The target is bacterial ketohydroxyglutarate aldolase.

Target sequence: MVNINITVDPEHVSTVADVADALRARGMQVEQVLQMGFITGSAPDDSLPALKSVHGVQSVDEDRGYRLPPPAADIQ

Starting antibody Fv, numbered sequentially along each chain: VH: QVQLVQSGAEVKKPGASVKVSCKAFGYTFTDSFIHWVRQAPGQGLEWVGYIIPEDGDTNYAQKFQGRVTMTRDTSISTAYMELSRLRSDDTAVYYCARKEITEEYYDIWGQGTMVTVSS VL: DIQMTQSPSSVSASVGDRVTIACRASESVYNFLNWYQQRPGKAPQLLIYAASSLYSGVPSRFSGSGSGTDFTLTINSLQPEDFATYYCQQSAVSPKTFGGGTKLEIK

Structure prediction before any mutation:
Amino acid sequence: MVNINITVDPEHVSTVADVADALRARGMQVEQVLQMGFITGSAPDDSLPALKSVHGVQSVDEDRGYRLPPPAADIQ
Amino acid sequence: QVQLVQSGAEVKKPGASVKVSCKAFGYTFTDSFIHWVRQAPGQGLEWVGYIIPEDGDTNYAQKFQGRVTMTRDTSISTAYMELSRLRSDDTAVYYCARKEITEEYYDIWGQGTMVTVSS
Amino acid sequence: DIQMTQSPSSVSASVGDRVTIACRASESVYNFLNWYQQRPGKAPQLLIYAASSLYSGVPSRFSGSGSGTDFTLTINSLQPEDFATYYCQQSAVSPKTFGGGTKLEIK
């Protein structure tokens, strides 16, 4: 699972809970539903295009945690 | 009907490259991912990577990073996997498989392409 | 990377038997667990997705259960055509790793 942030479009901020339910139905593990139109959680990395198509979703952004590459082993 | 048809078997020497094709029939090619999975003789399945035909974006298993290149030609609904600097342990059947954007499984598989790397 | 461990590596059973195959993930894959059947010389075919959902056209004698790290494929009333190798696969994160396989032999 990759960590993601969902931005809800302005017209759906008042129905953010319904957007969250639709995201859960597509396999997102929802952690936070914020009334200002942000939804946080996790999903499979190759499900992000499907989440982008959910009605009321403005954007889907992967929250890549900061991490130094392991020495040498990650050259390939 | 929905199917993936792969190019024919290849025999290569160590150090060469191979390019396997996977042509899609019966569905909208850009509505899915193409994943590549290989199977050494008598062994299990190993994930190689994927390509998103819509935009060409890719994700490769770390062990293949720098040796594998996945591409596609949407005008002929065809995905490609090229593996370079071949070595004997790359001998395997290489499969392409469809993952629809909305699903997390492979519902359609190509017939497989045997790649043999021998000195 | 998430490691997938299948057991047993092989099993012999008779027509009509109930067979269970276990799959364990090294960390939670939630319900993102699929089962595939591979007959000799053929590509894998999907049986079960999302841990327990039966794929279209798959006989109802196949079932899946589990969540998190521990999963089971069950074949009720084994048929001669079920001679094959079975693989679990996690789809929670790339690389989409497979179990080592379970070869089912019919006595």

All the structures and binding effects described here are predicted by computation, not measured.

Problem: Is heavy p.Tyr50Leu favourable or unfavourable for binding?

Solution: It is predicted to be strongly unfavourable. Heavy Tyr50, in CDR-H2, rests against target Asp46, and with leucine there the complex cannot be modelled reliably. A smaller aliphatic side chain probably cannot replace the broad ring and its hydroxyl. The starting design stays.

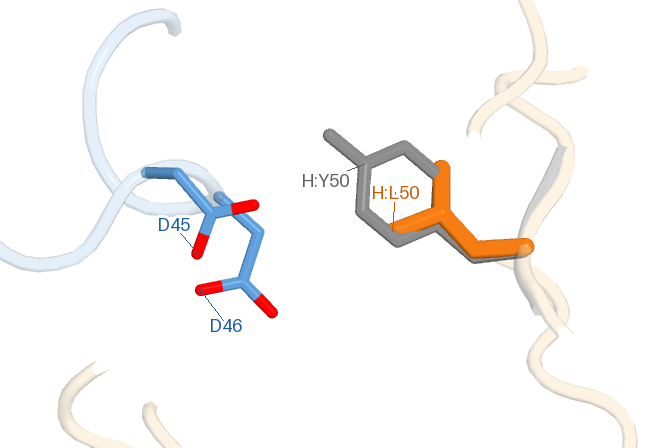
Heavy p.Tyr50Leu, laid onto the earlier design's pose, with the old side chain in gray, the new one in orange and target Asp45 and Asp46 in blue. Dashes in these pictures mark polar contacts in a single prediction; the description keeps to bonds found in a majority of the models.

Problem: True or false: would heavy p.Ile101Thr + heavy p.Glu104Arg outperform the starting design?

Solution: False; it is predicted to underperform and is set aside. In CDR-H3, heavy Ile101 lies against target Pro49 and Ala50, while heavy Glu104 touches target Pro44 and sits near the negative charge of target Asp46. Arginine might seem a natural partner for that aspartate, but the variant has no dependable binding geometry, and neither substitution can be blamed alone.

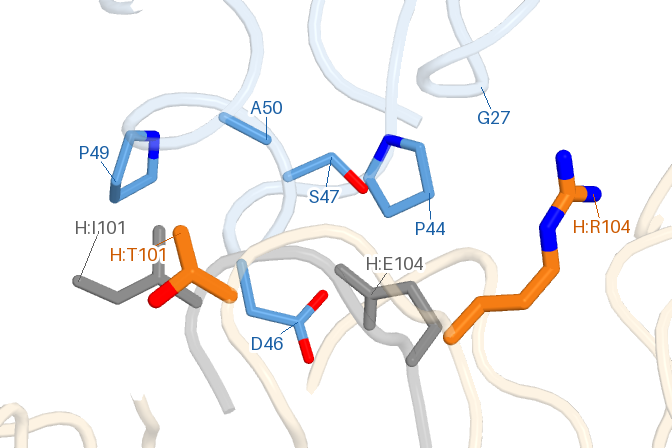
Heavy p.Ile101Thr + heavy p.Glu104Arg, with target Pro44, Asp46, Pro49 and Ala50.

Problem: Would heavy p.Ile101Leu strengthen the antibody's grip on the target?

Solution: No, predicted binding stays roughly where it was. Isoleucine sits against target Pro49 and Ala50, whereas leucine only grazes them and target Asp46. Looser contact with this helix seems tolerable when the side chain remains hydrophobic. Isoleucine is retained.

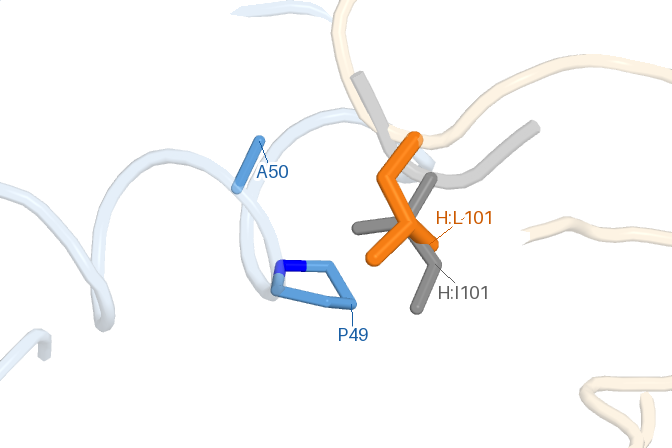
Heavy p.Ile101Leu beside target Pro49 and Ala50.

Problem: Is the interaction likely to be reinforced by heavy p.Glu104Leu?

Solution: Yes, it is predicted to be reinforced. Leucine keeps the contact with target Pro44 and also settles against target Asp46, where glutamate brought a like charge. Relief of that repulsion plausibly outweighs the hydrogen bonds lost elsewhere, from heavy His35 to target Asp46 and from the light Ser94 backbone to target Asp45. This variant becomes the best design so far.

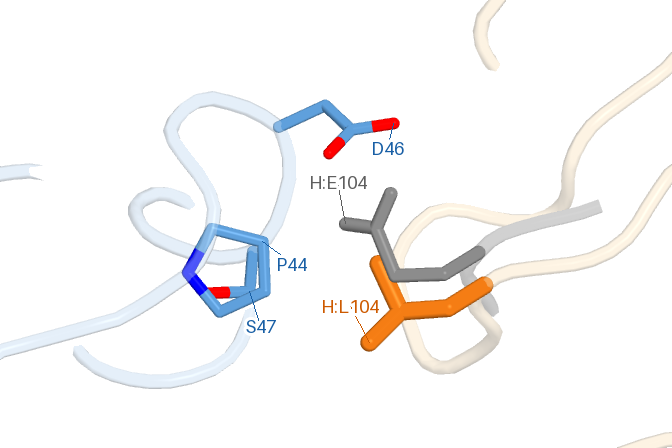
Heavy p.Glu104Leu with target Pro44, Asp46 and Ser47.

Problem: Should light p.Tyr30Asn be considered a downgrade from the best design so far?

Solution: Yes, it is a predicted downgrade. Light Tyr30, in CDR-L1, lies across target Met1 and Gln29, which asparagine hardly reaches. The shorter, more polar side chain probably covers too little of this surface, and tyrosine stays.

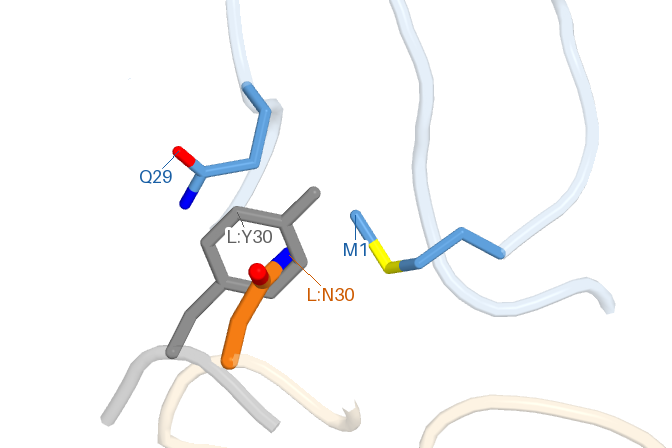
Light p.Tyr30Asn beside target Met1 and Gln29.

Problem: Is complex formation favoured or disfavoured by light p.Ser94Asn?

Solution: It is heavily disfavoured in the prediction. Light Ser94, in CDR-L3, hydrogen bonds to target Asp45, and the variant finds no convincing placement on the target. Asparagine can donate hydrogen bonds too, but its longer amide may not fit where the small hydroxyl does. Serine is kept.

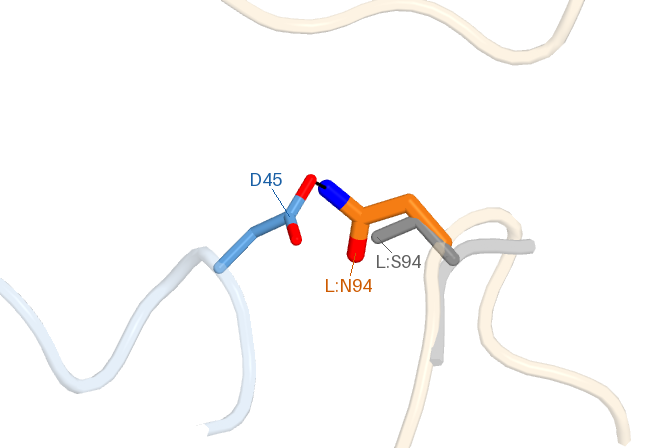
Light p.Ser94Asn next to target Asp45.

Problem: Is light p.Ser94Ile favourable or unfavourable for binding?

Solution: It is computed to be very unfavourable and is dropped. The isoleucine side chain cannot reproduce serine's hydrogen bond to target Asp45, and no trustworthy complex emerges. Placing a branched hydrocarbon beside a carboxylate is likely to be costly in both space and polarity.

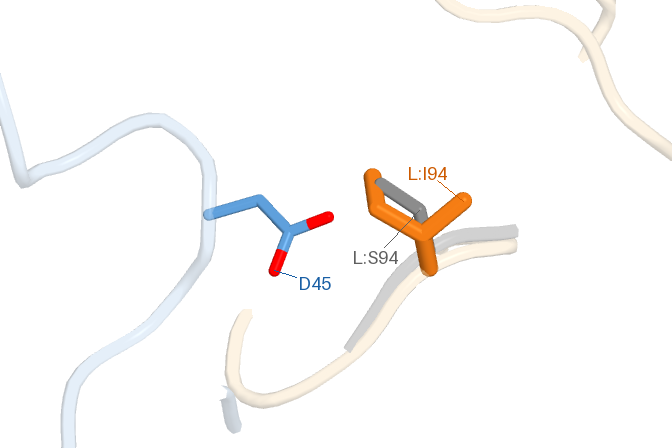
Light p.Ser94Ile next to target Asp45.

Problem: True or false: would light p.Lys96His outperform the best design so far?

Solution: False; it is expected to underperform by a wide margin. Light Lys96, in CDR-L3, forms salt bridges with target Asp45 and Asp46. Histidine is shorter and mostly uncharged at neutral pH, so it probably cannot satisfy this acidic loop, although the variant's structure is too uncertain to show it. Lysine remains.

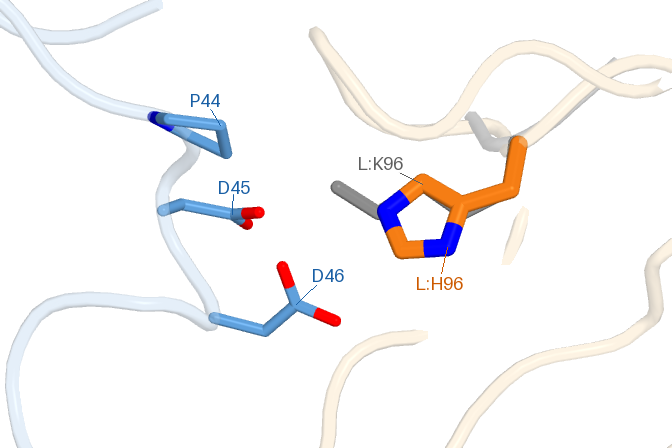
Light p.Lys96His with target Pro44, Asp45 and Asp46.

Problem: Would light p.Phe32Arg strengthen the grip on the target?

Solution: No, it weakens the predicted grip. Light Phe32, in CDR-L1, nestles against target Met1, Gly27 and Pro44. Arginine still touches target Gly27 and adds a hydrogen bond to its backbone, but gives up the methionine and proline. The polar bond appears to be poor compensation for the lost hydrophobic contact, and the substitution is not kept.

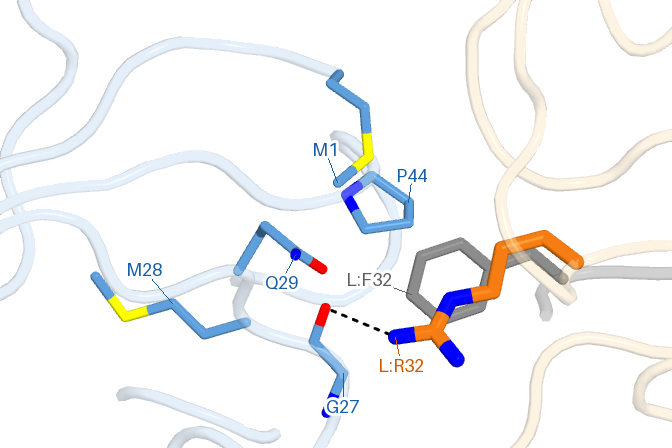
Light p.Phe32Arg among target Met1, Gly27, Met28, Gln29 and Pro44.

Problem: Is heavy p.Ile52Tyr likely to reinforce the interaction?

Solution: Yes, the modelled interaction is reinforced. Heavy Ile52, in CDR-H2, makes no consistent contact with the target, while tyrosine reaches target Pro49. Aromatic rings pair well with proline, which may explain the gain. Elsewhere, heavy His35 regains its hydrogen bond to target Asp46, and heavy Thr102 meets target Arg26. The substitution joins heavy Leu104 in the best design so far.

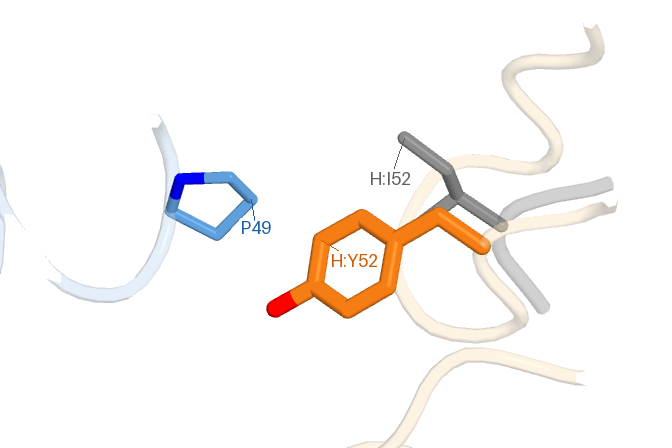
Heavy p.Ile52Tyr beside target Pro49.

Problem: Does light p.Ser94His count as a downgrade from the best design so far?

Solution: Yes, a large downgrade is predicted. With serine's hydroxyl no longer there to bond to target Asp45, the antibody has no well-defined position on the target. Asparagine, isoleucine and histidine differ in chemistry but are all larger than serine, suggesting that this site needs a small hydrogen bond donor. Serine again stays.

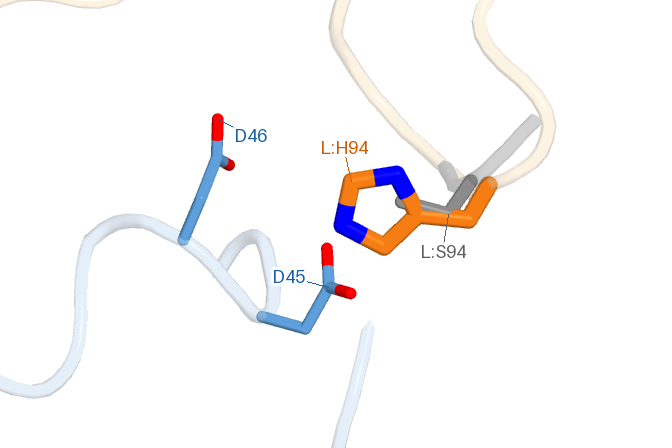
Light p.Ser94His, laid onto the earlier design's pose, with target Asp45 and Asp46.

Problem: Is complex formation favoured or disfavoured by heavy p.Tyr52Phe + heavy p.Lys99Phe?

Solution: It is predicted to be strongly disfavoured, and both substitutions are discarded. Heavy Tyr52 leans on target Pro49, while heavy Lys99, in CDR-H3, lies along target Asp46 and hydrogen bonds to its backbone. The variant yields no reliable complex. Losing an amine beside an aspartate looks more disruptive than losing the tyrosine hydroxyl, but this variant cannot separate the effects.

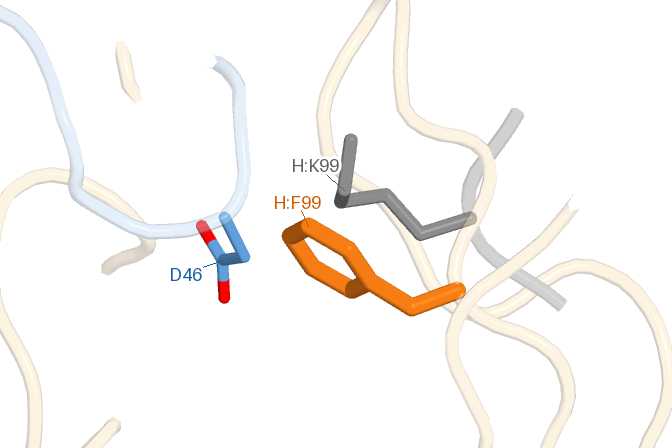
Heavy p.Lys99Phe beside target Asp46.

Problem: Is heavy p.Tyr52Gly + light p.Ala92Ser favourable or unfavourable for binding?

Solution: The prediction is unfavourable, so neither is carried forward. Glycine gives up the contact with target Pro49, and heavy Thr102 leaves target Arg26, although heavy Glu54 gains a salt bridge with target Lys52. In CDR-L3, light Ser92 preserves alanine's backbone-to-backbone hydrogen bond with target Met1. The missing ring is a plausible cause, but the serine may also contribute.

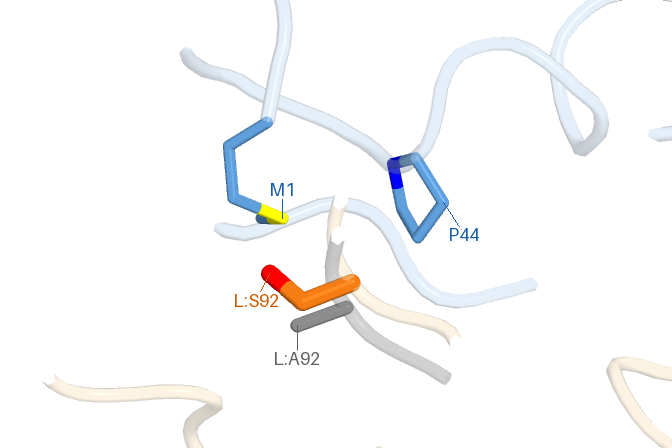
Light p.Ala92Ser with target Met1 and Pro44.

Problem: True or false: would light p.Phe32Ile + light p.Val93Asp outperform the best design so far?

Solution: True, it is predicted to outperform it. Light Phe32 at this stage touches target Met1, Gly27, Gln29 and Pro44, and isoleucine retains the hydrophobic methionine and proline. In CDR-L3, light Val93 only brushes target Met1, whereas aspartate hydrogen bonds to its backbone. Heavy Thr102 loses contact with target Arg26. Either substitution could account for the gain, and both enter the best design so far.

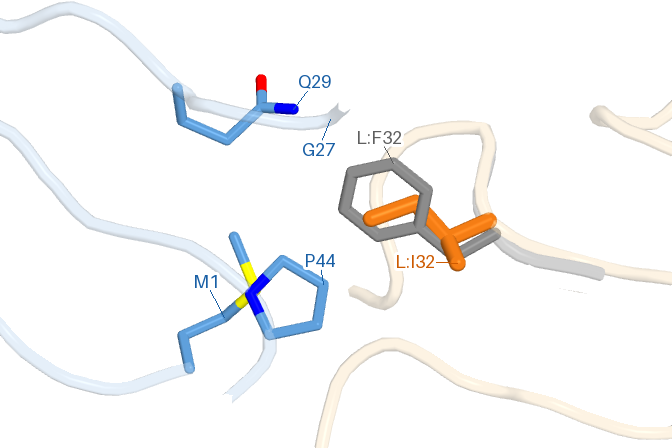
Light p.Phe32Ile among target Met1, Gly27, Gln29 and Pro44.

Problem: Would heavy p.Lys99Arg tighten the antibody's hold on the target?

Solution: No, the computed hold is much weaker. Arginine keeps lysine's salt bridge with target Asp46 and the hydrogen bond to its backbone, but no longer fits snugly against it. Heavy His35 also loses its hydrogen bond to target Asp46, and heavy Tyr50 loses the hydrogen bond and packing it has by now with target Asp45. The bulkier guanidinium group seems to disturb its neighbours despite carrying the same charge. Lysine is retained.

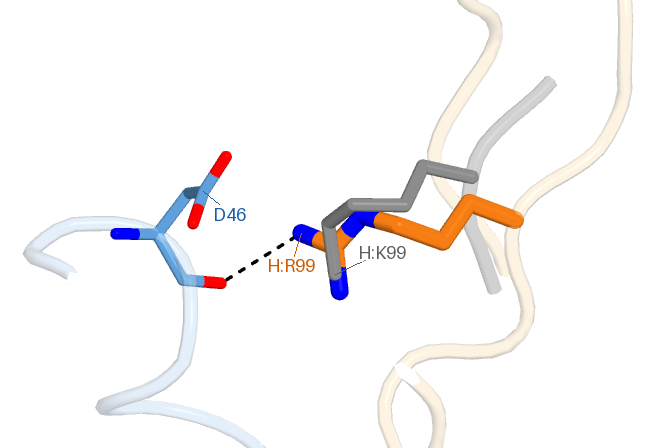
Heavy p.Lys99Arg beside target Asp46.

Problem: Is the interaction likely to be reinforced by heavy p.Phe33Lys?

Solution: No, it is predicted to be severely undermined. Heavy Phe33, in CDR-H1, spans target Asp46 and Pro49, and the lysine variant cannot be placed with any certainty. Even beside an aspartate, a flat packing surface appears to be worth more here than another positive charge. Phenylalanine stays.

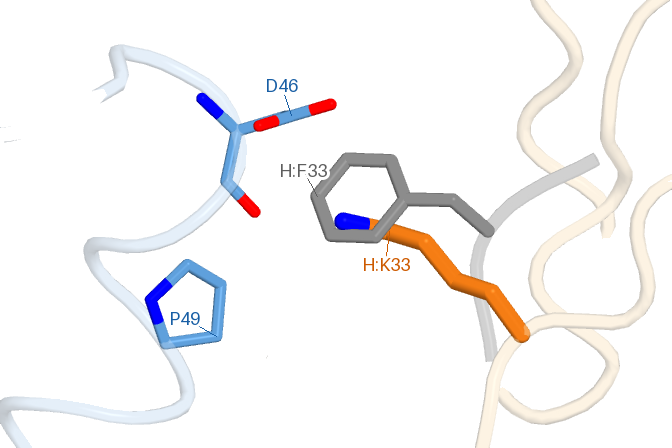
Heavy p.Phe33Lys with target Asp46 and Pro49.

Problem: Should light p.Asp93Trp be considered a downgrade from the best design so far?

Solution: No, the prediction is essentially a lateral move. Tryptophan lies against target Met1 in place of aspartate's hydrogen bond to that residue's backbone, while light Ile32 and light Ala92 stop packing against the methionine. Gains and losses seem to cancel, and aspartate is kept.

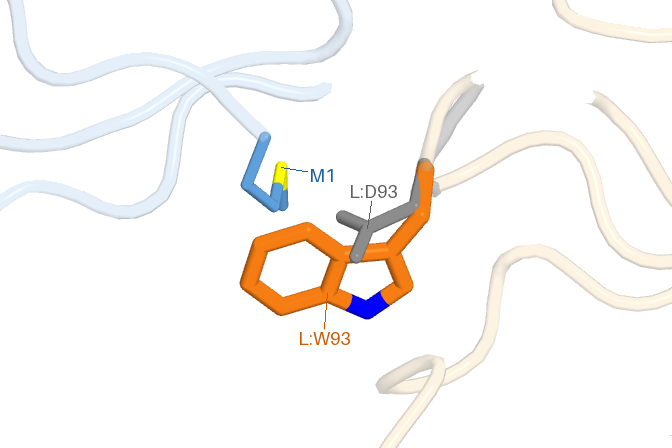
Light p.Asp93Trp beside target Met1.

The best design overall carries heavy p.Ile52Tyr + heavy p.Glu104Leu + light p.Phe32Ile + light p.Val93Asp. It is predicted to bind far better than the starting design, and its interface is modelled with confidence.

Final sequence: VH: QVQLVQSGAEVKKPGASVKVSCKAFGYTFTDSFIHWVRQAPGQGLEWVGYIYPEDGDTNYAQKFQGRVTMTRDTSISTAYMELSRLRSDDTAVYYCARKEITELYYDIWGQGTMVTVSS VL: DIQMTQSPSSVSASVGDRVTIACRASESVYNILNWYQQRPGKAPQLLIYAASSLYSGVPSRFSGSGSGTDFTLTINSLQPEDFATYYCQQSADSPKTFGGGTKLEIK

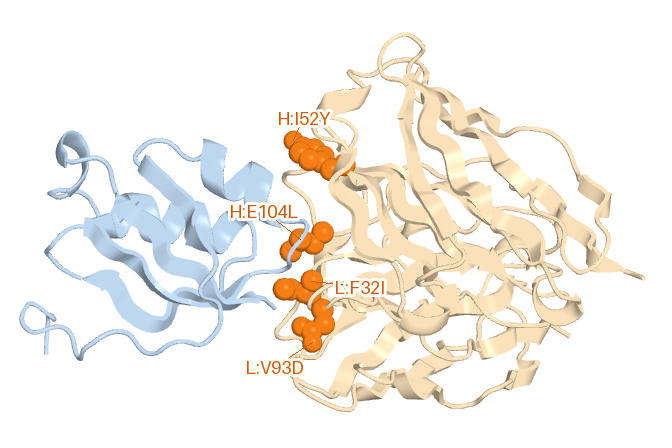
The whole final complex, with the target in pale blue, the antibody in pale orange and the side chains that differ from the start as orange spheres.

Above all, the predictions favour a precise fit around the target's acidic loop at Asp45 and Asp46. Heavy Lys99 and light Lys96 supply the salt bridges, light Ser94 offers a small hydroxyl, and heavy His35, Tyr50 and Asn59 add hydrogen bonds.

Around that polar centre, they favour aromatic and aliphatic surfaces. Rings at heavy positions 33 and 52 suit target Pro49, with isoleucine or leucine at heavy 101 alongside. Target Pro44 is well served by leucine at heavy 104 and a hydrophobic residue at light 32. Target Met1 is held by the ring of light Tyr30 and the backbone of light Ala92, while light 93 accepts either a hydrogen-bonding aspartate or a tryptophan that packs against it.

The predictions argue against enlarging light Ser94, replacing either lysine (even with arginine at heavy 99), leaving an acid at heavy 104, or removing the rings at heavy 50 and light 30. They also discourage trading hydrophobic contact for positive charge at heavy 33 or light 32: although the site centres on an acidic loop, charge appears to help only where the side chain also fits.